A minibinder against a Campylobacterales histidine phosphatase family protein

An exposed valine on a helix marked the binding site on this target, a histidine phosphatase family protein from Campylobacterales. With a nearby phenylalanine it formed a hydrophobic patch, next to a region rich in lysine, arginine and tyrosine. All structures and effects on binding described here were computed, not measured.

Target sequence: MKLPTIILLRHGQTLWNVEGRYQGQLNSDLTSLGKEQAKNNALKIVKNIEKFSLEQNAFKFFSSPLGRAKETAYIICDTLGLDRKNIIFDNNIQEVNYGIFEGKTKEFCKVTYAKEFQEREVNKWSYTLEGGESYETVTKRIHLWLERVKDEKVVILVAHEMINRALRGIYCSYDKKKMLKLRQKNDIVLKLENGQESIVE

Starting binder, 72 residues: MEELLEKLRKMSPEEFVEYMKEYFKEKGKEHVFEELYEAFKEEFLSGNEEVGEEFRKQFAELVLFEDDDDDV

Here is the predicted structure of the unmutated complex.
Amino acid sequence: MKLPTIILLRHGQTLWNVEGRYQGQLNSDLTSLGKEQAKNNALKIVKNIEKFSLEQNAFKFFSSPLGRAKETAYIICDTLGLDRKNIIFDNNIQEVNYGIFEGKTKEFCKVTYAKEFQEREVNKWSYTLEGGESYETVTKRIHLWLERVKDEKVVILVAHEMINRALRGIYCSYDKKKMLKLRQKNDIVLKLENGQESIVE
Amino acid sequence: MEELLEKLRKMSPEEFVEYMKEYFKEKGKEHVFEELYEAFKEEFLSGNEEVGEEFRKQFAELVLFEDDDDDV
């Protein structure tokens, strides 16, 4: 399957990022820094607009429907001078559902759900927290989204750390070990193109 | 690990709670202390030996083996 060029963003910093809490399919507000990150990330896109072939709406703009991603997408859209109605929300690019970990700090989960925490650390691919999803489940719904966008030339996507990690692994054909170690800070914009990734400066 | 856990085991419940409180305060993470304390204070301070021992062990592991922030 030939894939589009994907300009890949993570939502801006949230209150729960600052507190070190699992968010998953729950939500917390962007911080003031998070809003600034969203604007600065959009300016990186503006700086590269000809290189990305983004002129005159030759692209699609997707976002996770979760509030932190939606607000980030709105800020980016405004900065690019686009109508917010152009944003396509898709449930398949929502963050991983962390189940019983959602809303809790990592430290709380490590102490309180020690068995579950350790079992997940040993096998993040298949292990499913109560009420949540595995990485395997996440990759299946990312494939559904990729099928939806397969005929696009360029896509802008605003999503989440775990979704972006899995998408990068699929797009770049990384093995599971590498995929699980990928990181994307809130202020990093990535370009996925021809099976490779690079940072947008 | 063994040295920290042995230190923690010698503390009274109240001494351990204060140690944990200061640990998170020094890291600017008082909210973590409050979250843990509220979840366990009844069982821990009542002297439940199994809960107390397991909690001290998990806290010691948390102190000694700080993971990279890969999921939060």

In the starting model, binder helices 3 and 4 covered target Phe108 and Val111, while the binder's acidic tail reached target Lys106, Lys110, Arg120, Lys124 and Arg165. A script chose the edits to the binder. Each design was made from, and compared with, the best design up to that point, called the reference.

1. Once Met11Leu, His31Gln and Gln58Phe were introduced, the predicted interaction weakened greatly. In the reference, binder His31 hydrogen-bonded to the backbone of target Glu19, binder Gln58 lay against target Val111 and Ala114, and binder Met11 made no lasting contact. The edited binder could not be placed reliably. Phenylalanine may have crowded the target helix, but no edit could be blamed individually.

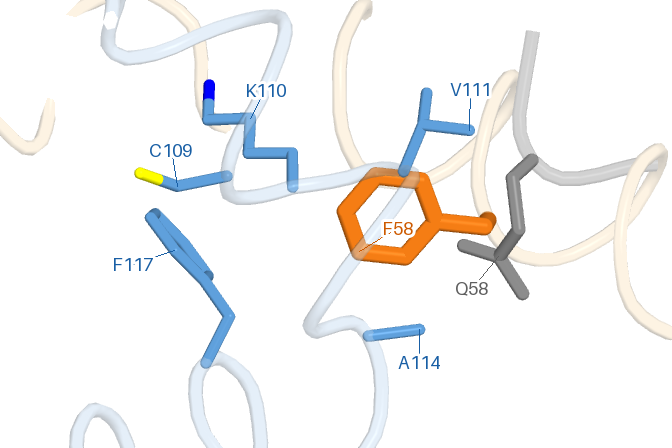
Gln58Phe near target Lys110, Val111 and Ala114, with the old side chain gray, the new one orange and target residues blue. Each close-up shows one of several predicted models, with close polar atoms joined by dashes; a bond that most other predictions lack is treated as absent in the text.

2. Leu36His, set against the reference, gave much weaker predicted binding. Leu36, on binder helix 3, had rested against target Phe108 and Val111, and with histidine there the model settled on no dependable arrangement. A polar ring was probably a poor partner for these hydrophobic side chains.

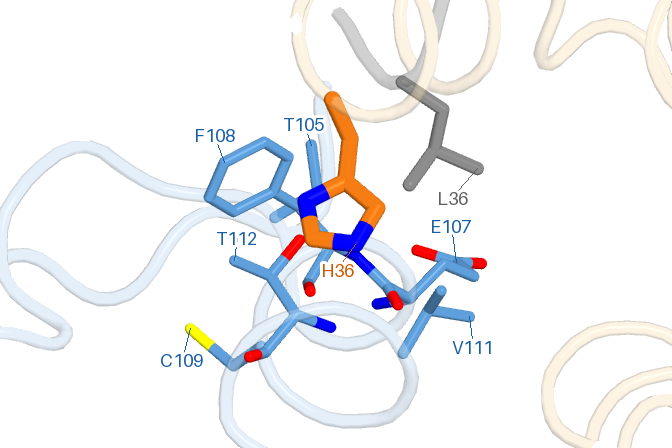
Leu36His laid onto the reference pose, near target Phe108, Val111 and Thr112.

3. With Leu36Gln and Glu61Gln, interaction with the target was strongly disfavoured in the prediction. The binder's position became uncertain. Binder Glu61 had only grazed target Lys110 and Gln118, so putting a polar amide in place of the leucine on the hydrophobic patch seemed the likelier cause, although the edits were not separated.

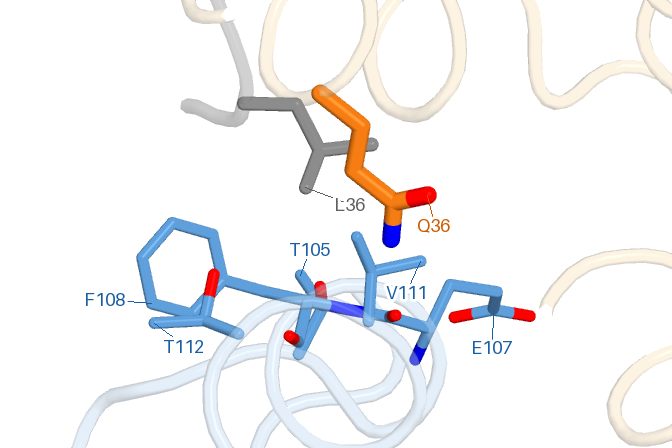
Leu36Gln beside target Glu107, Phe108 and Val111.

4. The computed consequence of Phe59Thr for complex formation was a large loss. Phe59, on binder helix 4, had only brushed target Val111, and the variant gave no trustworthy complex, so the contacts did not explain the result. The ring may have supported the binder's own fold in a way that small, branched threonine could not.

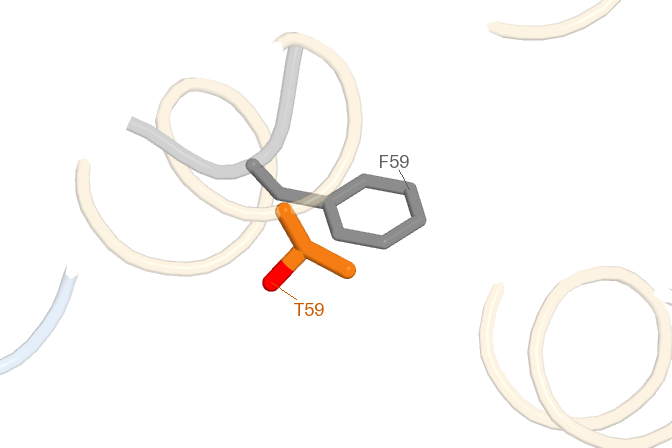
Phe59Thr, with no target residue close enough to be drawn.

5. The design with His31Asp, Leu36Phe and Ala39Glu was predicted to lose much of its affinity. No clear binding mode emerged. Aspartate would have brought a negative charge near target Glu19, phenylalanine extra bulk against target Phe108 and Val111, and glutamate a charge where alanine had met the same Phe108 ring. Any of these could have contributed.

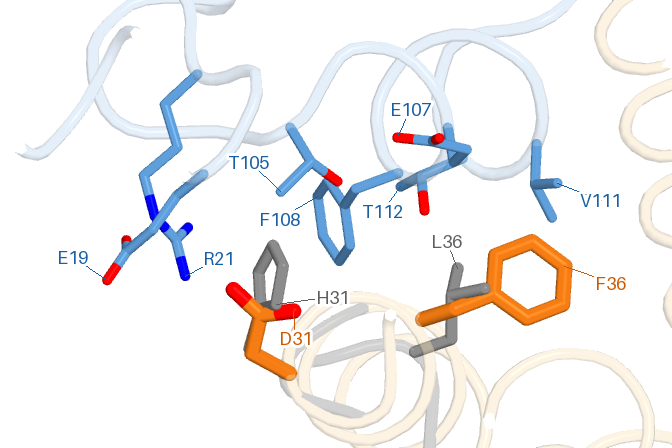
Leu36Phe and His31Asp laid onto the reference pose, near target Glu19, Arg21, Phe108 and Val111.

6. Following Glu61Arg, the modelled complex was more stable, and this design became the reference. The glutamate on helix 4 had lightly touched target Lys110 and Gln118, whereas the arginine skimmed only Gln118. Elsewhere, binder Asp69 gained contact with target Phe117. Since the arginine formed no salt bridge to the target, the benefit was probably indirect, perhaps through the positioning of the acidic tail.

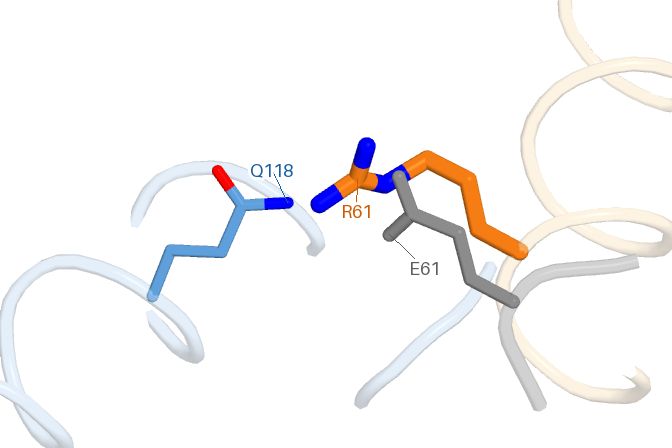
Glu61Arg beside target Gln118.

7. Once Met11Leu and His31Phe were introduced, the predicted interaction weakened. Binder position 11, in a loop, still had no lasting contact with the target. Binder Phe31 lay against target Glu19 and Arg21 but could not replace histidine's hydrogen bond to the Glu19 backbone. One helical turn away, binder Glu35 lost its hydrogen bonding and packing with target Thr105.

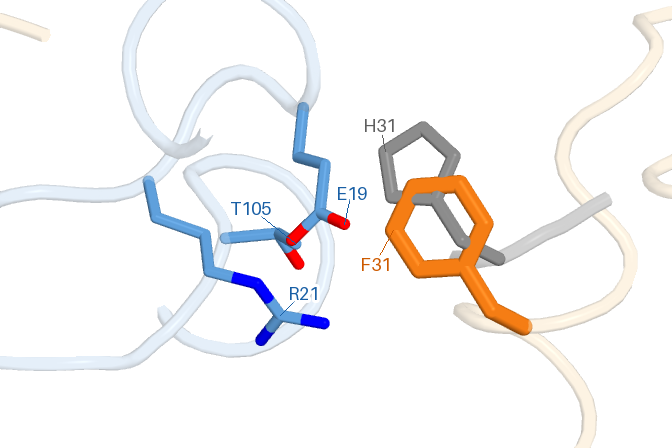
His31Phe among target Glu19, Arg21 and Thr105.

8. His31Phe alone, compared with the reference, gave weaker predicted binding. The ring touched target Glu19 without a hydrogen bond, and binder Glu35 again let go of target Thr105. This edit was therefore enough to cause a setback without Met11Leu, plausibly because nothing in this background made up for the lost polar contacts.

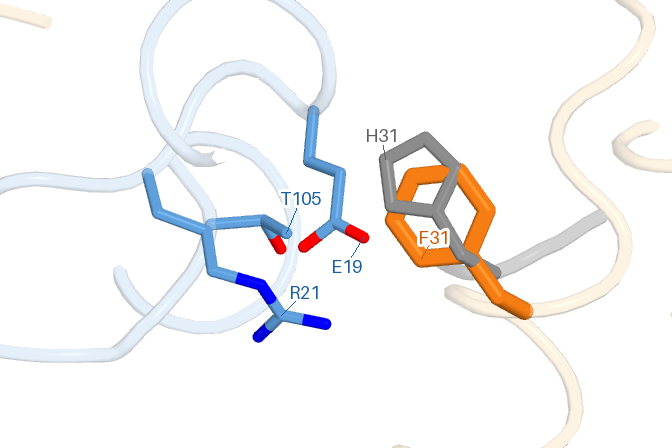
His31Phe with target Glu19, Arg21 and Thr105.

9. With Met11Leu, Phe40His and Gln58Asn, the modelled interaction was favoured, and all three edits were carried forward. Binder His40 kept phenylalanine's contact with target Thr112 and added a hydrogen bond to it. The shorter binder Asn58 stayed against target Val111 and Ala114 and gained a hydrogen bond to the Val111 backbone. Binder Leu11 remained out of steady contact. Adding hydrogen bonds without giving up packing probably helped, though the share of each edit was unknown.

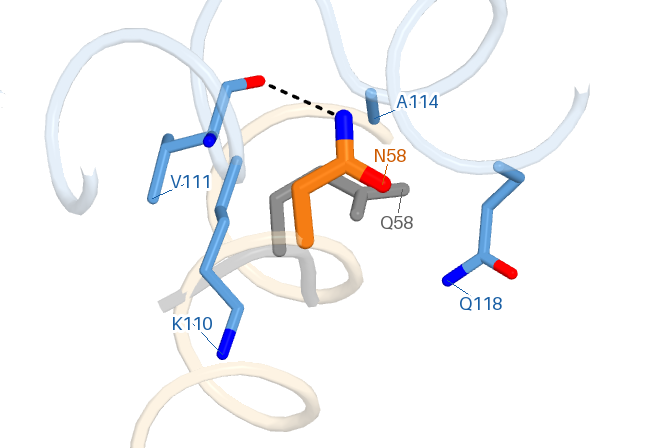
Gln58Asn near target Lys110, Val111, Ala114 and Gln118.

10. For complex formation, Asn58Trp meant a large predicted loss. Tryptophan still touched target Val111 but gave up the backbone hydrogen bond and the contact with target Ala114. In the binder's tail, Asp67 lost its salt bridge to target Lys106, and Asp69 its hydrogen bonds to target Tyr22 and Lys106. The bulky ring seemed to have shifted the binder, and new contacts, from binder His40 to target Val111 and binder Val72 to target Asn17, did not compensate.

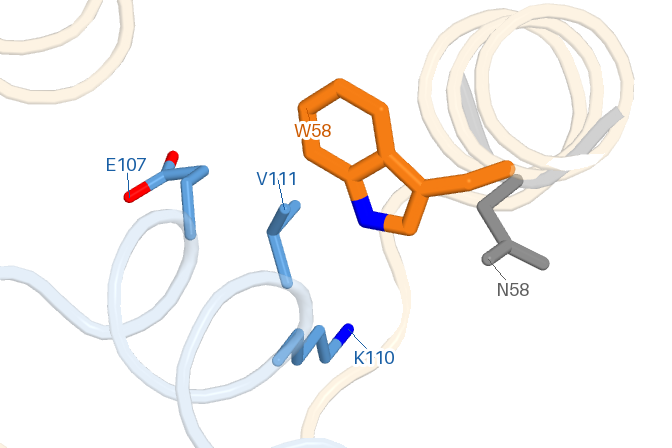
Asn58Trp near target Glu107, Lys110 and Val111, with the old binder laid onto the new pose.

11. The design with Glu35Asp, Leu62Phe and Val72Arg was expected to lose a great deal of affinity. Its placement was too uncertain to read new contacts. The edits shortened the acid that paired with target Arg21, enlarged the leucine lying against target Glu107, Lys110 and Val111, and put a positive side chain where valine had met target Arg21 and Lys106. Each was a plausible cause.

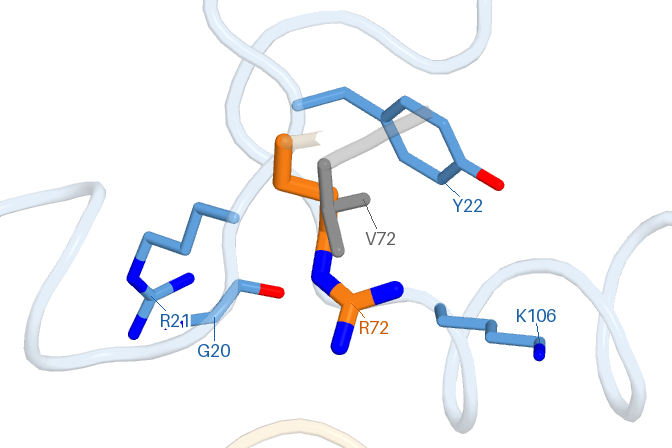
Val72Arg beside target Gly20, Arg21, Tyr22 and Lys106.

12. Following Ala39Ser, Leu62Phe and Asp71Phe, the computed complex was far less stable. Binder Asp71 had formed salt bridges with target Arg120, Lys124 and Arg165 and a hydrogen bond with target Tyr135, none of which a phenylalanine side chain could make. That loss was an obvious suspect, but with no reliable geometry and two further edits at the hydrophobic patch, it remained an inference.

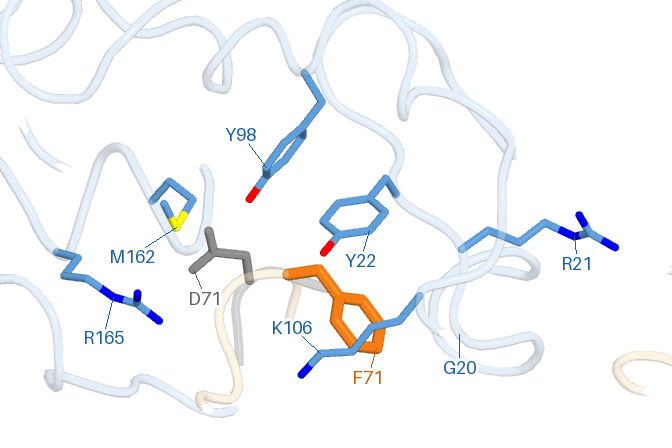
Asp71Phe among target Tyr22, Tyr98, Met162 and Arg165.

13. Once Leu62Arg was introduced, the predicted interaction weakened sharply. Leu62, on binder helix 4, had fitted against target Glu107, Lys110 and Val111, and the arginine variant found no well-defined position. Despite its charged neighbours, this spot probably suited a nonpolar residue able to lie along their hydrocarbon stems.

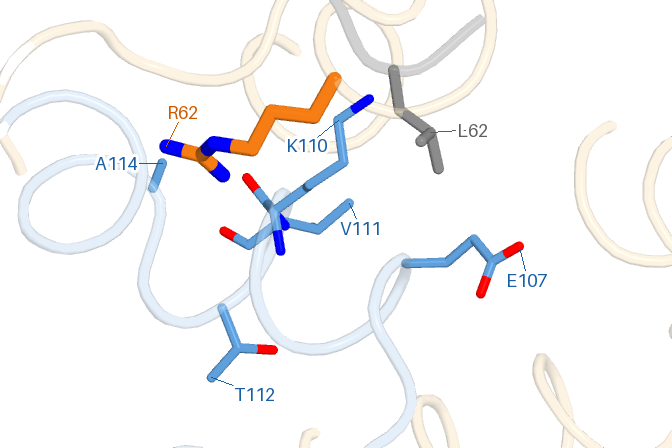
Leu62Arg laid onto the reference pose, near target Glu107, Lys110 and Val111.

14. Leu62Glu, against the reference, was far weaker in modelled binding. The glutamate did form a salt bridge and a backbone hydrogen bond with target Lys110, but leucine's contacts with target Glu107 and Val111 disappeared. Binder Leu36, His40 and Phe59 picked up contacts in that area, while binder Glu35 lost its hydrogen bond to target Thr105 and its contact with target Phe108, and binder Asn58 its hydrogen bond to target Val111. With both charges faring badly, hydrophobic fit appeared to matter more here than an ion pair.

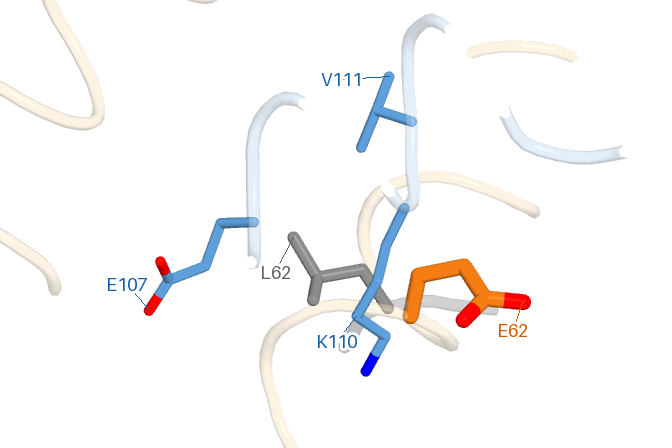
Leu62Glu beside target Glu107, Lys110 and Val111.

15. With Leu36Ala and Asp70Leu, the predicted interaction was heavily disfavoured. No credible docking remained. Alanine was probably too short to cover target Phe108 and Val111, and leucine could not keep the salt bridges that binder Asp70 by then made with target Arg165 and Arg183. The two effects could not be told apart.

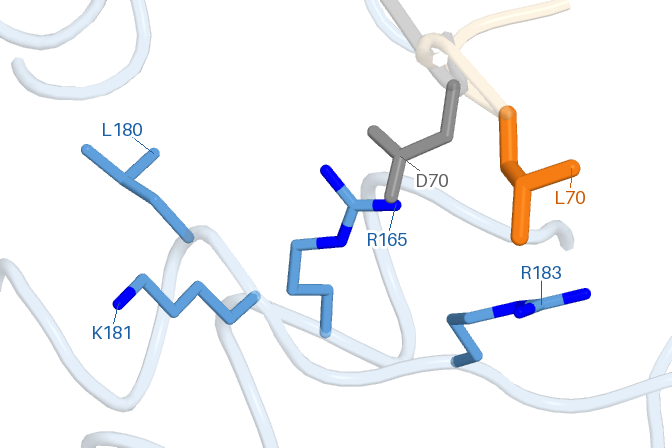
Asp70Leu near target Arg165, Lys181 and Arg183.

16. The predicted consequence of Tyr23Trp and His31Phe for complex formation was a gain, and both edits entered the reference. Binder Phe31 lost the hydrogen bond to target Glu19 but lay against both that residue and target Thr105, and binder Arg61 settled onto target Gln118. Binder Glu35 lost its hydrogen bond to target Thr105, and binder Val32 and Leu62 parted from target Glu107 and Val111, respectively. Neither residue at binder position 23, on helix 2, held a contact with the target. Because His31Phe alone had been unfavourable, tryptophan may have helped by adjusting the binder's internal packing, though the edits from design 9 had also changed the background.

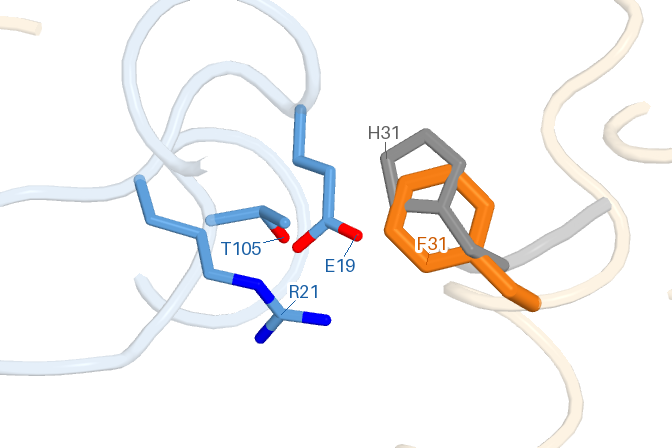
His31Phe next to target Glu19, Arg21 and Thr105.

17. The Glu35Tyr design suffered a large drop in predicted affinity. Tyrosine touched target Arg21 and Phe108, but offered the arginine a neutral hydrogen bond in place of a salt bridge. The binder's tail also rearranged: Phe65 lost its backbone hydrogen bond to target Lys110, and Asp67 its salt bridges to target Lys106 and Lys110. These losses apparently outweighed a new salt bridge from binder Asp68 to target Lys106 and the return of binder Leu62 to target Val111.

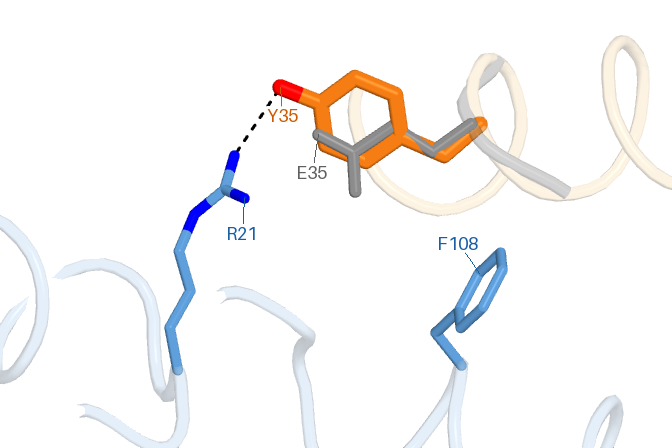
Glu35Tyr with target Arg21 and Phe108.

18. Following Leu36Tyr, Asn58Val and Asp70Tyr, the modelled complex was much less stable. The binder could not be located with confidence. The edits put a larger, partly polar ring at target Phe108 and Val111, removed the amide that bonded to the Val111 backbone, and neutralised the partner of target Arg165 and Arg183. Any or all might have been responsible.

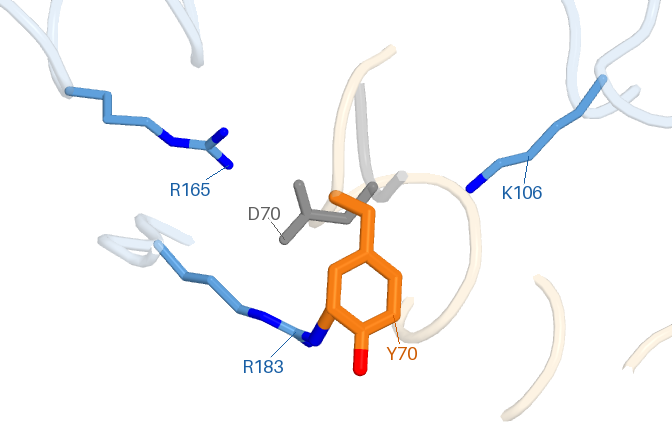
Asp70Tyr near target Lys106, Arg165 and Arg183.

The best binder overall was design 16, carrying Met11Leu, Tyr23Trp, His31Phe, Phe40His, Gln58Asn and Glu61Arg. It was predicted to bind far better than the starting design, and its interface was modelled with confidence.

Final sequence: MEELLEKLRKLSPEEFVEYMKEWFKEKGKEFVFEELYEAHKEEFLSGNEEVGEEFRKNFARLVLFEDDDDDV

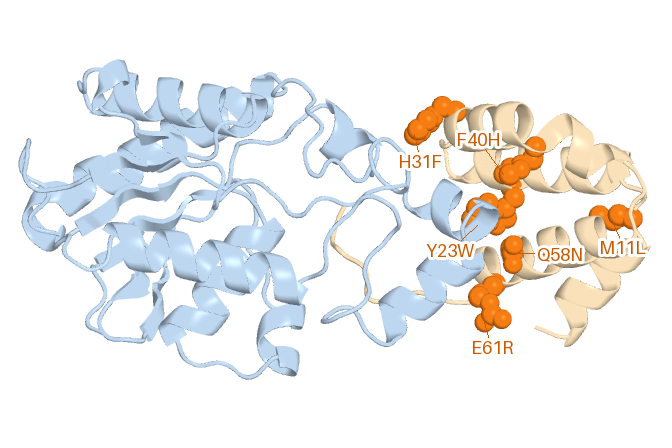
The whole final complex, with the target pale blue, the binder pale orange and side chains that differ from the start as orange spheres.

The predictions favoured a binder that covered the target helix around Phe108 and Val111 with closely fitting nonpolar side chains: binder Leu36, Ala39, Phe55 and Leu62, with Phe59 possibly supporting the fold. At the edge of that patch, they favoured binder Glu35 paired with target Arg21 and, as part of a joint change, binder His40 and Asn58 hydrogen-bonded to target Thr112 and the Val111 backbone. Arginine was preferred to glutamate at binder position 61. Phenylalanine at binder position 31 was favoured only in the later background, together with Trp23.

The favoured designs also kept an acidic tail, with binder Asp67, Asp69, Asp70 and Asp71 facing target Lys106, Lys110, Arg120, Lys124, Arg165 and Arg183, and binder Val72 against the target loop from Gly20 to Tyr22. Tail residues were only edited alongside others, so the case for them rested mainly on their contacts. The changes to avoid, by these predictions, were polar or differently sized residues at binder position 36, either charge at 62, bulky rings at 58, threonine at 59, and loss of the negative charge at 35 or, less certainly, at 70 and 71.